The target was a Cdc37 Hsp90 binding domain-containing protein from Rotaria socialis, possibly a single domain of it. Its site was a largely helical surface of mixed nonpolar, polar and charged residues, and the binder was a nanobody. All structures and effects on binding described here were predicted by computation, and none was measured in a laboratory.

Target sequence: MVGMIVLRVVQQNQLNLEKYGKCLDFDKSQQILEENIVLVCQEAYDYLVRWSINIAMDDDFVGMARVSNQALVIEFILKLIKNKKDGTIECTKAFFRRILTDGRYREDFRSEHHMLEQHINKRAQQQNGTVEAEDEKD

Starting nanobody: QVQLQESGGGLVQPGGSLRLSCAASGSIRRSLFVGWYRQAPGKQREPVAISDSLGDTFYAEPVKGRFTISRDNAQNKVYLQMNSLKPEDTAVYYCWLQNGRTLTQSWGQGTQVTVSS

Computed backbone of the complex, before any changes:
Amino acid sequence: MVGMIVLRVVQQNQLNLEKYGKCLDFDKSQQILEENIVLVCQEAYDYLVRWSINIAMDDDFVGMARVSNQALVIEFILKLIKNKKDGTIECTKAFFRRILTDGRYREDFRSEHHMLEQHINKRAQQQNGTVEAEDEKD
Amino acid sequence: QVQLQESGGGLVQPGGSLRLSCAASGSIRRSLFVGWYRQAPGKQREPVAISDSLGDTFYAEPVKGRFTISRDNAQNKVYLQMNSLKPEDTAVYYCWLQNGRTLTQSWGQGTQVTVSS
Repeated sequence: MVGMIVLRVVQQNQLNLEKYGKCLDFDKSQQILEENIVLVCQEAYDYLVRWSINIAMDDDFVGMARVSNQALVIEFILKLIKNKKDGTIECTKAFFRRILTDGRYREDFRSEHHMLEQHINKRAQQQNGTVEAEDEKD
Repeated sequence: QVQLQESGGGLVQPGGSLRLSCAASGSIRRSLFVGWYRQAPGKQREPVAISDSLGDTFYAEPVKGRFTISRDNAQNKVYLQMNSLKPEDTAVYYCWLQNGRTLTQSWGQGTQVTVSS
């Protein structure tokens, strides 16, 4: 769900959020988030998921996978923040250390990403059905 | 890049109503966001009413209950119905759109709304 607060945060950080969402590897992803820690928030996650849905609406499933992966990274860091007393930067570092060194953690991440992709594809199909119906009734 | 053109601004007395229209040169149905910003003299441009690609609408707190955003995807138009207008609503109103795939933003040229006795 997107509110006015989400739009303000996104608009102030859109170039970095776009760069982050298109990033292809964990090392660069870590650098962007550490340099722009404001992006580690629910609002950025919600924006990236919504962006992924729109990409999937155009049948660009590779692009959707890329952006949704980056959304899930933020979600995993937010879970660490919720479950630990550490601050955002420390949890960000902890996520990237573990994803790079712990094979079971990577497998869990990939499994969660697959489920997120299925959800995004379902939402994109539902939205394309609604858009087509509106065009036909006109 | 989609081009946006606003219309419907003007001078109105407090308590009055205006309806702004925004014509888009291309499809708005797949836009991530489409909506209205405003800028009063000496102030920063601020969001007023936004419609997203999933059917949700969002309003700035000062306009809730008075303003209603709507869209016509077939004609590629966005509307802002402004009721119970106040002098504080005096501003240039801009139509705004963010592309859902590329994130490119498009802005209209603005239409002046003046609320004065």

Residues are numbered sequentially along each chain, not by an antibody scheme. Each design changed the nanobody and was compared with the current lead, initially the starting sequence.

L32S+S53Y+L54E made predicted binding much weaker. Both leucines had rested against target R50, and S53 had hydrogen-bonded to target N54 and Q127. No reliable pose emerged, so lost nonpolar contact and crowding by the tyrosine were only possible causes.

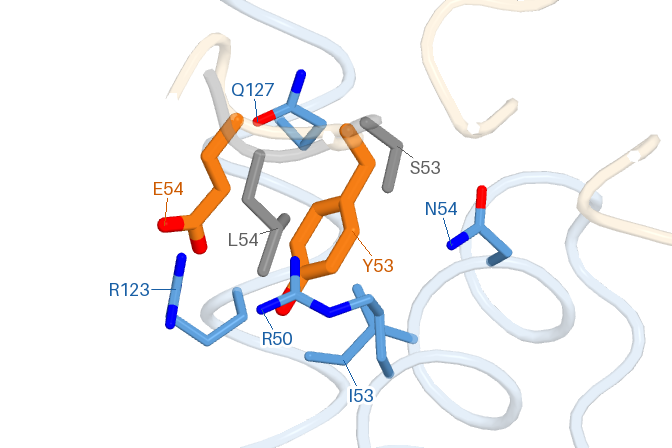
S53Y and L54E are overlaid on the earlier pose near target R50, N54 and Q127, with old side chains gray, new ones orange and target residues blue. In every panel, a dashed line is a polar contact in that particular model; the description keeps to bonds found in a majority of the models.

R29N+L32K+I50V was expected to hurt greatly. It removed the charge that paired with target D135, put a lysine where leucine had met the positive target R50, and shortened a side chain touching target M4 and L7. The complex was too uncertain to separate these effects.

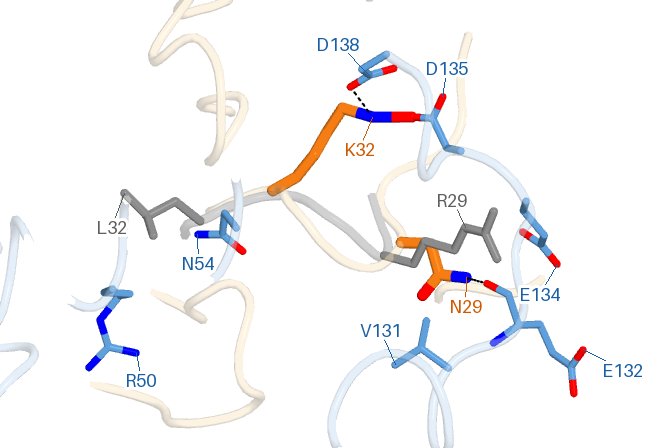
R29N and L32K are shown with target R50, V131 and D135.

With R30Y alone, predicted binding was far weaker. The arginine had formed a salt bridge with target D58 and hydrogen bonds to target N128 and the M57 backbone. Tyrosine could not be placed reliably, but a neutral ring was probably a poor substitute beside that aspartate.

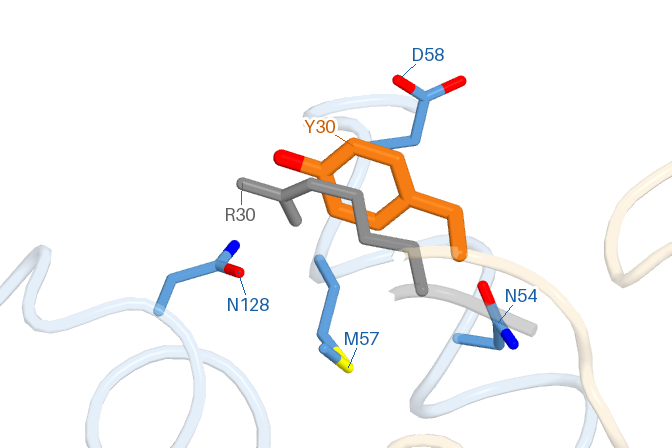
R30Y is shown with target M57, D58 and N128.

R101Y, in CDR3, was expected to help, and this design became the current lead. Tyrosine kept the backbone hydrogen bond to target W51, exchanged a salt bridge with target D60 for a hydrogen bond, and added contact with target I55 and D58. Broader coverage by the ring may have outweighed the lost charge.

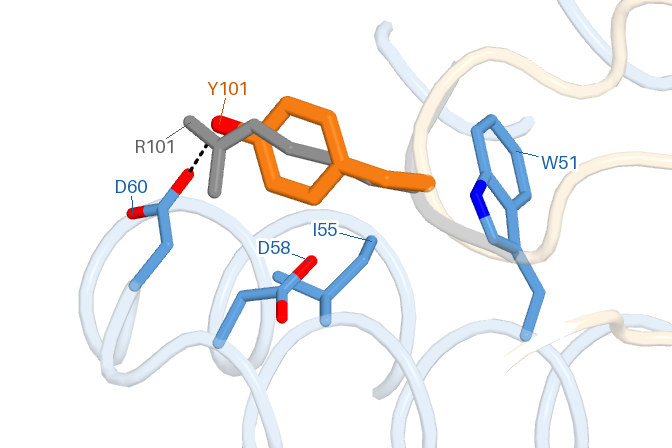
R101Y is shown with target W51, I55, D58 and D60.

R30K+F58W gave much stronger predicted binding, and both changes were carried forward. Lysine preserved the salt bridge to target D58 and lay against target M57, although it lacked the arginine's hydrogen bonds. Binder R29 left target D135 and took over the bond to target N128. W58 touched target V2 and G3, as phenylalanine had, while binder D56 gained contact with V2. With two further hydrogen bonds lost elsewhere, the contacts did not readily explain so large a gain, and neither change could be credited alone.

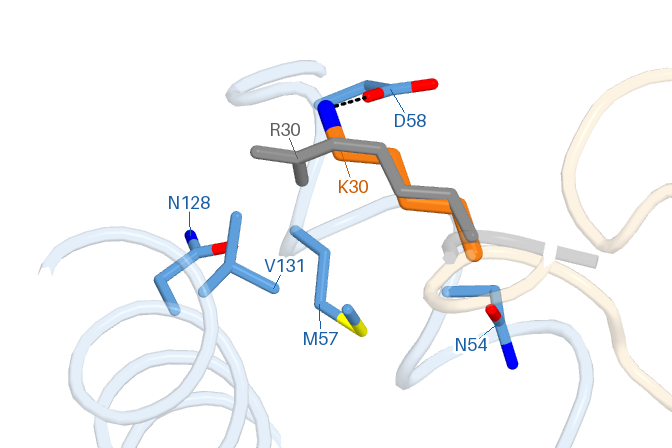
R30K is shown with target M57, D58 and N128.

For L32I+G100R+Q105R, predicted binding was much weaker, with no dependable pose. Binder L32 had sat against target Y47 and R50, whereas G100 and Q105 had only grazed the surface. Two long, charged side chains may have lacked room, or the branching of isoleucine may have spoiled the fit.

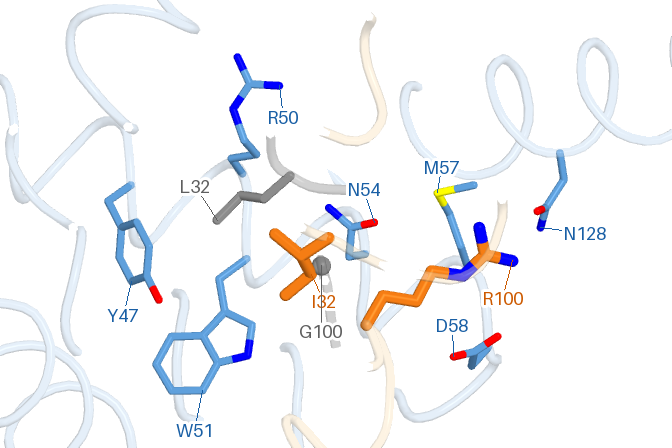
L32I and G100R are shown with target Y47, R50, W51 and N54.

R29Q+L103V was expected to hurt substantially. Position 29 traded its hydrogen bond to target N128 for contact with target V131. The shorter valine still met target E18 and W51 and made a backbone hydrogen bond to target Q14, but no longer reached target Y47. Either loss could have mattered.

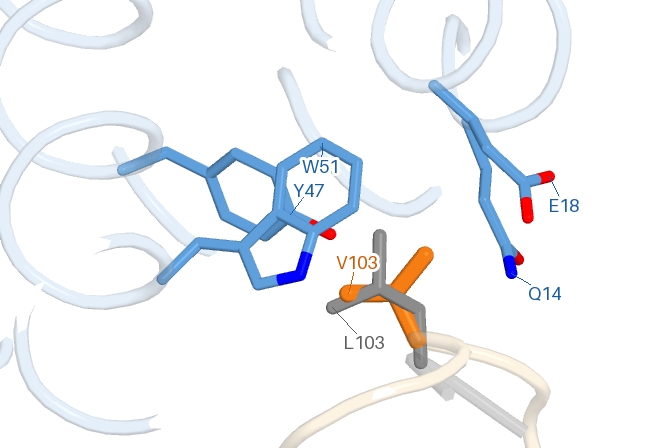
L103V is shown with target Q14, E18, Y47 and W51.

L32F+F33K+L54A left predicted binding far weaker and the pose unresolved. Binder F33 had occupied a nonpolar patch formed by target V2, I5, V6, V10 and Y47, where burying a lysine would probably be costly. The accompanying changes also replaced two leucines that bordered target R50.

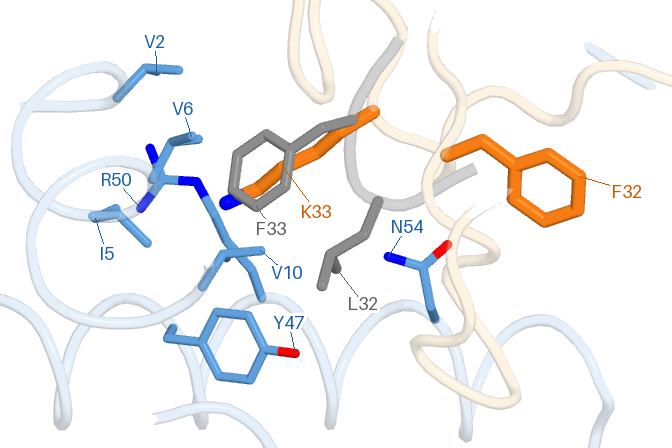
F33K and L32F are overlaid on the earlier pose near target V2, I5, V6, V10, Y47 and R50.

S31D+I50T+G100D was also expected to hurt greatly. Threonine made a contact with target V2 and V6 more polar, and the aspartates replaced small residues at the edge of target N54. Repulsion from nearby target D58 was plausible, although there was no trustworthy complex to confirm it.

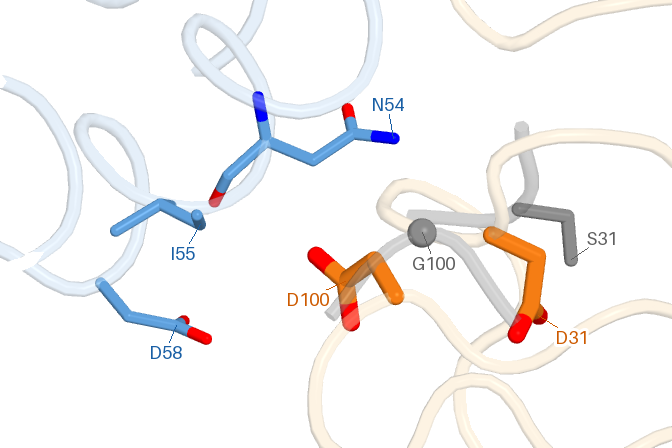
G100D and S31D are shown with target N54, I55 and D58.

L103V by itself made predicted binding much weaker, this time without a reliable pose. Leucine had spanned target E18, Y47 and W51. Together with the loss of Y47 contact in the earlier valine design, this suggested that position 103 needed the reach of leucine as well as its nonpolar character.

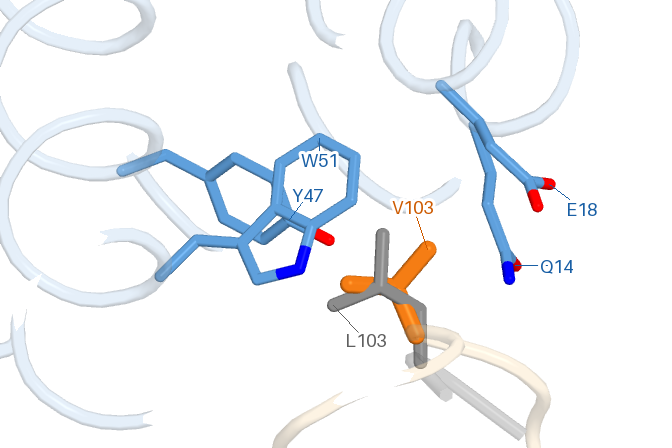
L103V is shown among target Q14, E18, Y47 and W51.

After K30R+I50Y, predicted binding was far weaker. Arginine regained its hydrogen bonds to target M57 and N128, but Y50 met target L7 instead of V2 and V6. Binder L54 and D56 also lost contact with target R50 and V2, respectively. The bulky tyrosine may have displaced CDR2, though the return to arginine could have contributed.

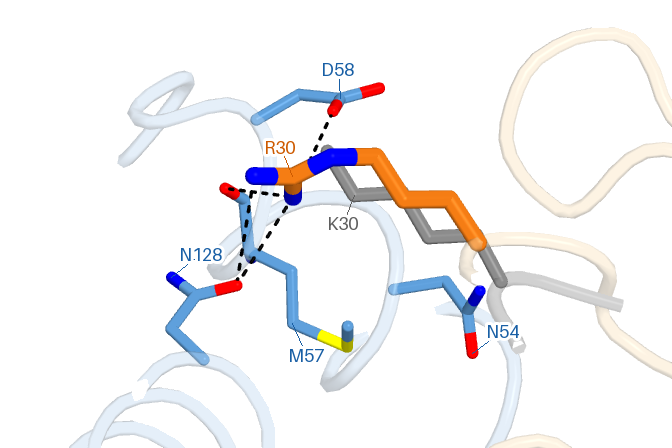
K30R is shown with target M57, D58 and N128.

K30N+Q98L+Y101W was expected to hurt severely, and its placement was uncertain. It removed the charge facing target D58 and the amide bonded to target Y47, and enlarged the ring that had hydrogen-bonded to target D60. Any of these disturbed polar contacts might have been responsible.

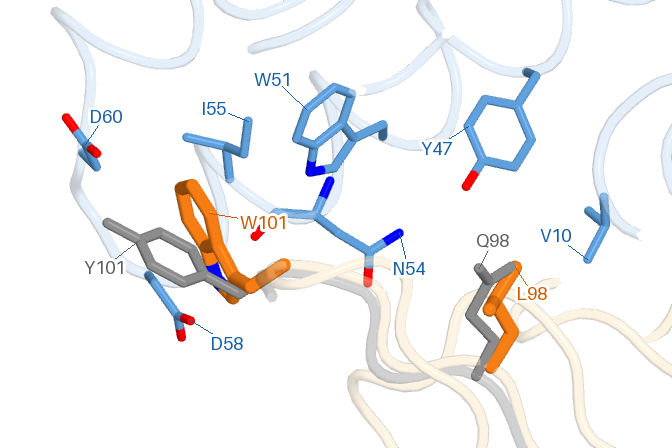
Y101W and Q98L are overlaid on the earlier pose near target V10, Y47, W51 and D60.

D52E+Y101H produced much weaker predicted binding. Glutamate nevertheless kept the salt bridge to target R50, and histidine hydrogen-bonded to target D58 and D60, so the local contacts offered little explanation. Elsewhere, binder D56 and W58 lost contact with the target's N-terminal residues, perhaps because the longer acid shifted CDR2.

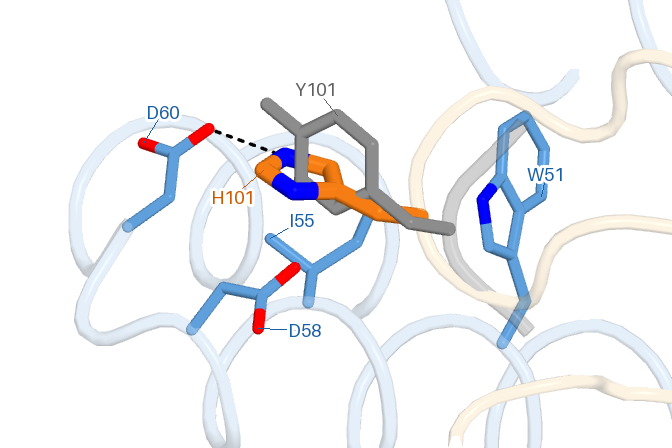
Y101H is shown with target W51, I55, D58 and D60.

With S53A+L54N+Y101R, predicted binding was stronger, and the design became the current lead. Alanine settled against target Q127, and the new asparagine hydrogen-bonded to target R123 in place of leucine's contacts with target R50 and I53. Binder R29 also engaged Q127. The restored R101 lost the backbone bond to target W51 but formed salt bridges with both target D58 and D60. Because tyrosine had earlier outperformed arginine, the gain may have come from the CDR2 changes or from the combination.

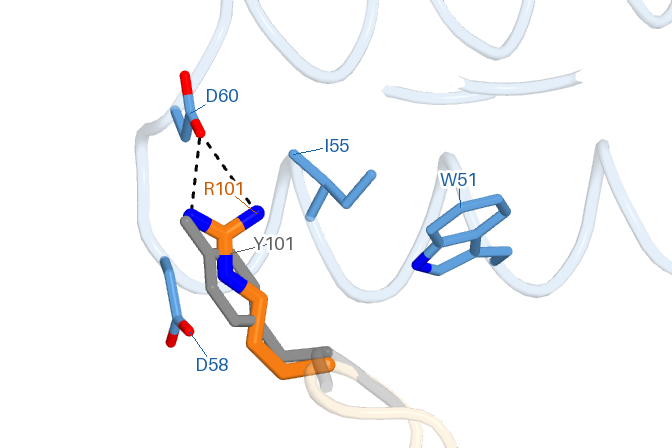
Y101R is shown with target W51, I55, D58 and D60.

G100S+L103A was expected to hurt greatly and yielded no credible pose. Alanine was probably too short to cover target E18, Y47 and W51, consistent with the valine result. Serine also added a side chain where glycine had skirted target W51 and N54.

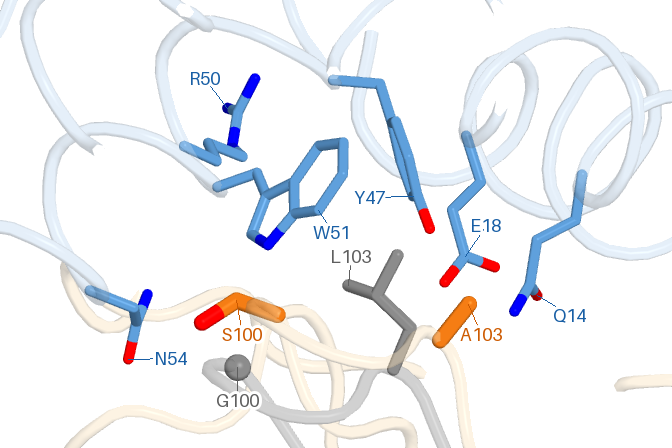
L103A and G100S are overlaid on the earlier pose near target E18, Y47, W51 and N54.

I50L+R101G+L103F made predicted binding far weaker. Glycine could not maintain the salt bridges to target D58 and D60, while the other changes reshaped nonpolar contacts with target V2, V6, Y47 and W51. Without a settled pose, their separate contributions remained unknown.

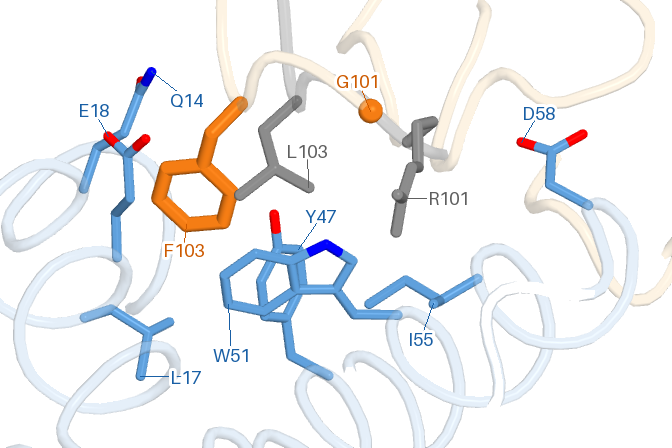
L103F and R101G are shown with target E18, Y47, W51, I55 and D58.

For W58Y+G100L, predicted binding was much weaker and the geometry unclear. Tryptophan had covered target G3, which a smaller ring might do less well. Leucine at position 100 may have crowded target W51 and N54 or restricted the CDR3 backbone.

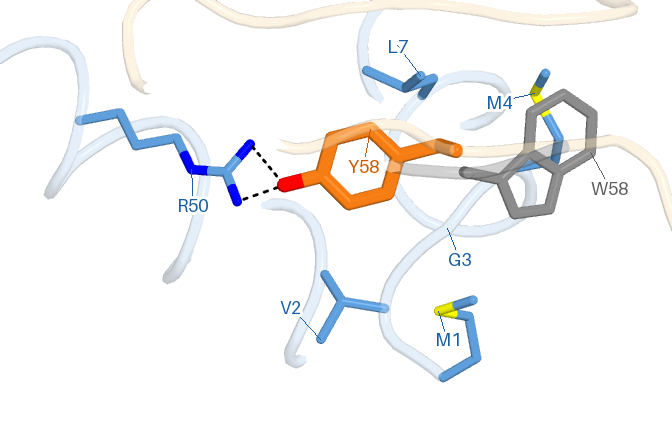
W58Y is shown with target V2, G3 and M4.

The best design overall carried R30K+S53A+L54N+F58W, with position 101 back at its original arginine. Its interface was modelled with confidence, and its predicted binding was much stronger than that of the starting nanobody.

Its sequence was: QVQLQESGGGLVQPGGSLRLSCAASGSIRKSLFVGWYRQAPGKQREPVAISDANGDTWYAEPVKGRFTISRDNAQNKVYLQMNSLKPEDTAVYYCWLQNGRTLTQSWGQGTQVTVSS

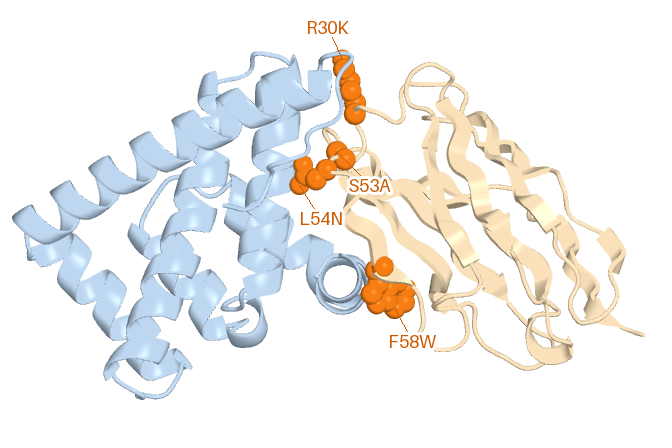
The whole complex is shown with the target pale blue, the binder pale orange and side chains that differ from the start as orange spheres.

Taken together, the predictions favored a binder with closely fitted nonpolar side chains: F33 and I50 on the target's N-terminal helix, W58 over target G3, L32 against target Y47 and R50, and L103 across target Y47 and W51. Around these, they favored complementary charges, with K30 and R101 facing the acidic target D58 and D60 patch, and D52 facing target R50. Tyrosine also served well at 101. Binder Y37 and Q98 supplied hydrogen bonds, while a small residue at 53 and an amide at 54 suited target Q127 and R123.

The clearest things to avoid, each tested alone, were tyrosine in place of the positive residue at 30 and shortening L103 to valine. Designs that replaced L32, I50 or G100, or put a charge at 33, were also strongly disfavored in the predictions, although those changes always came with others.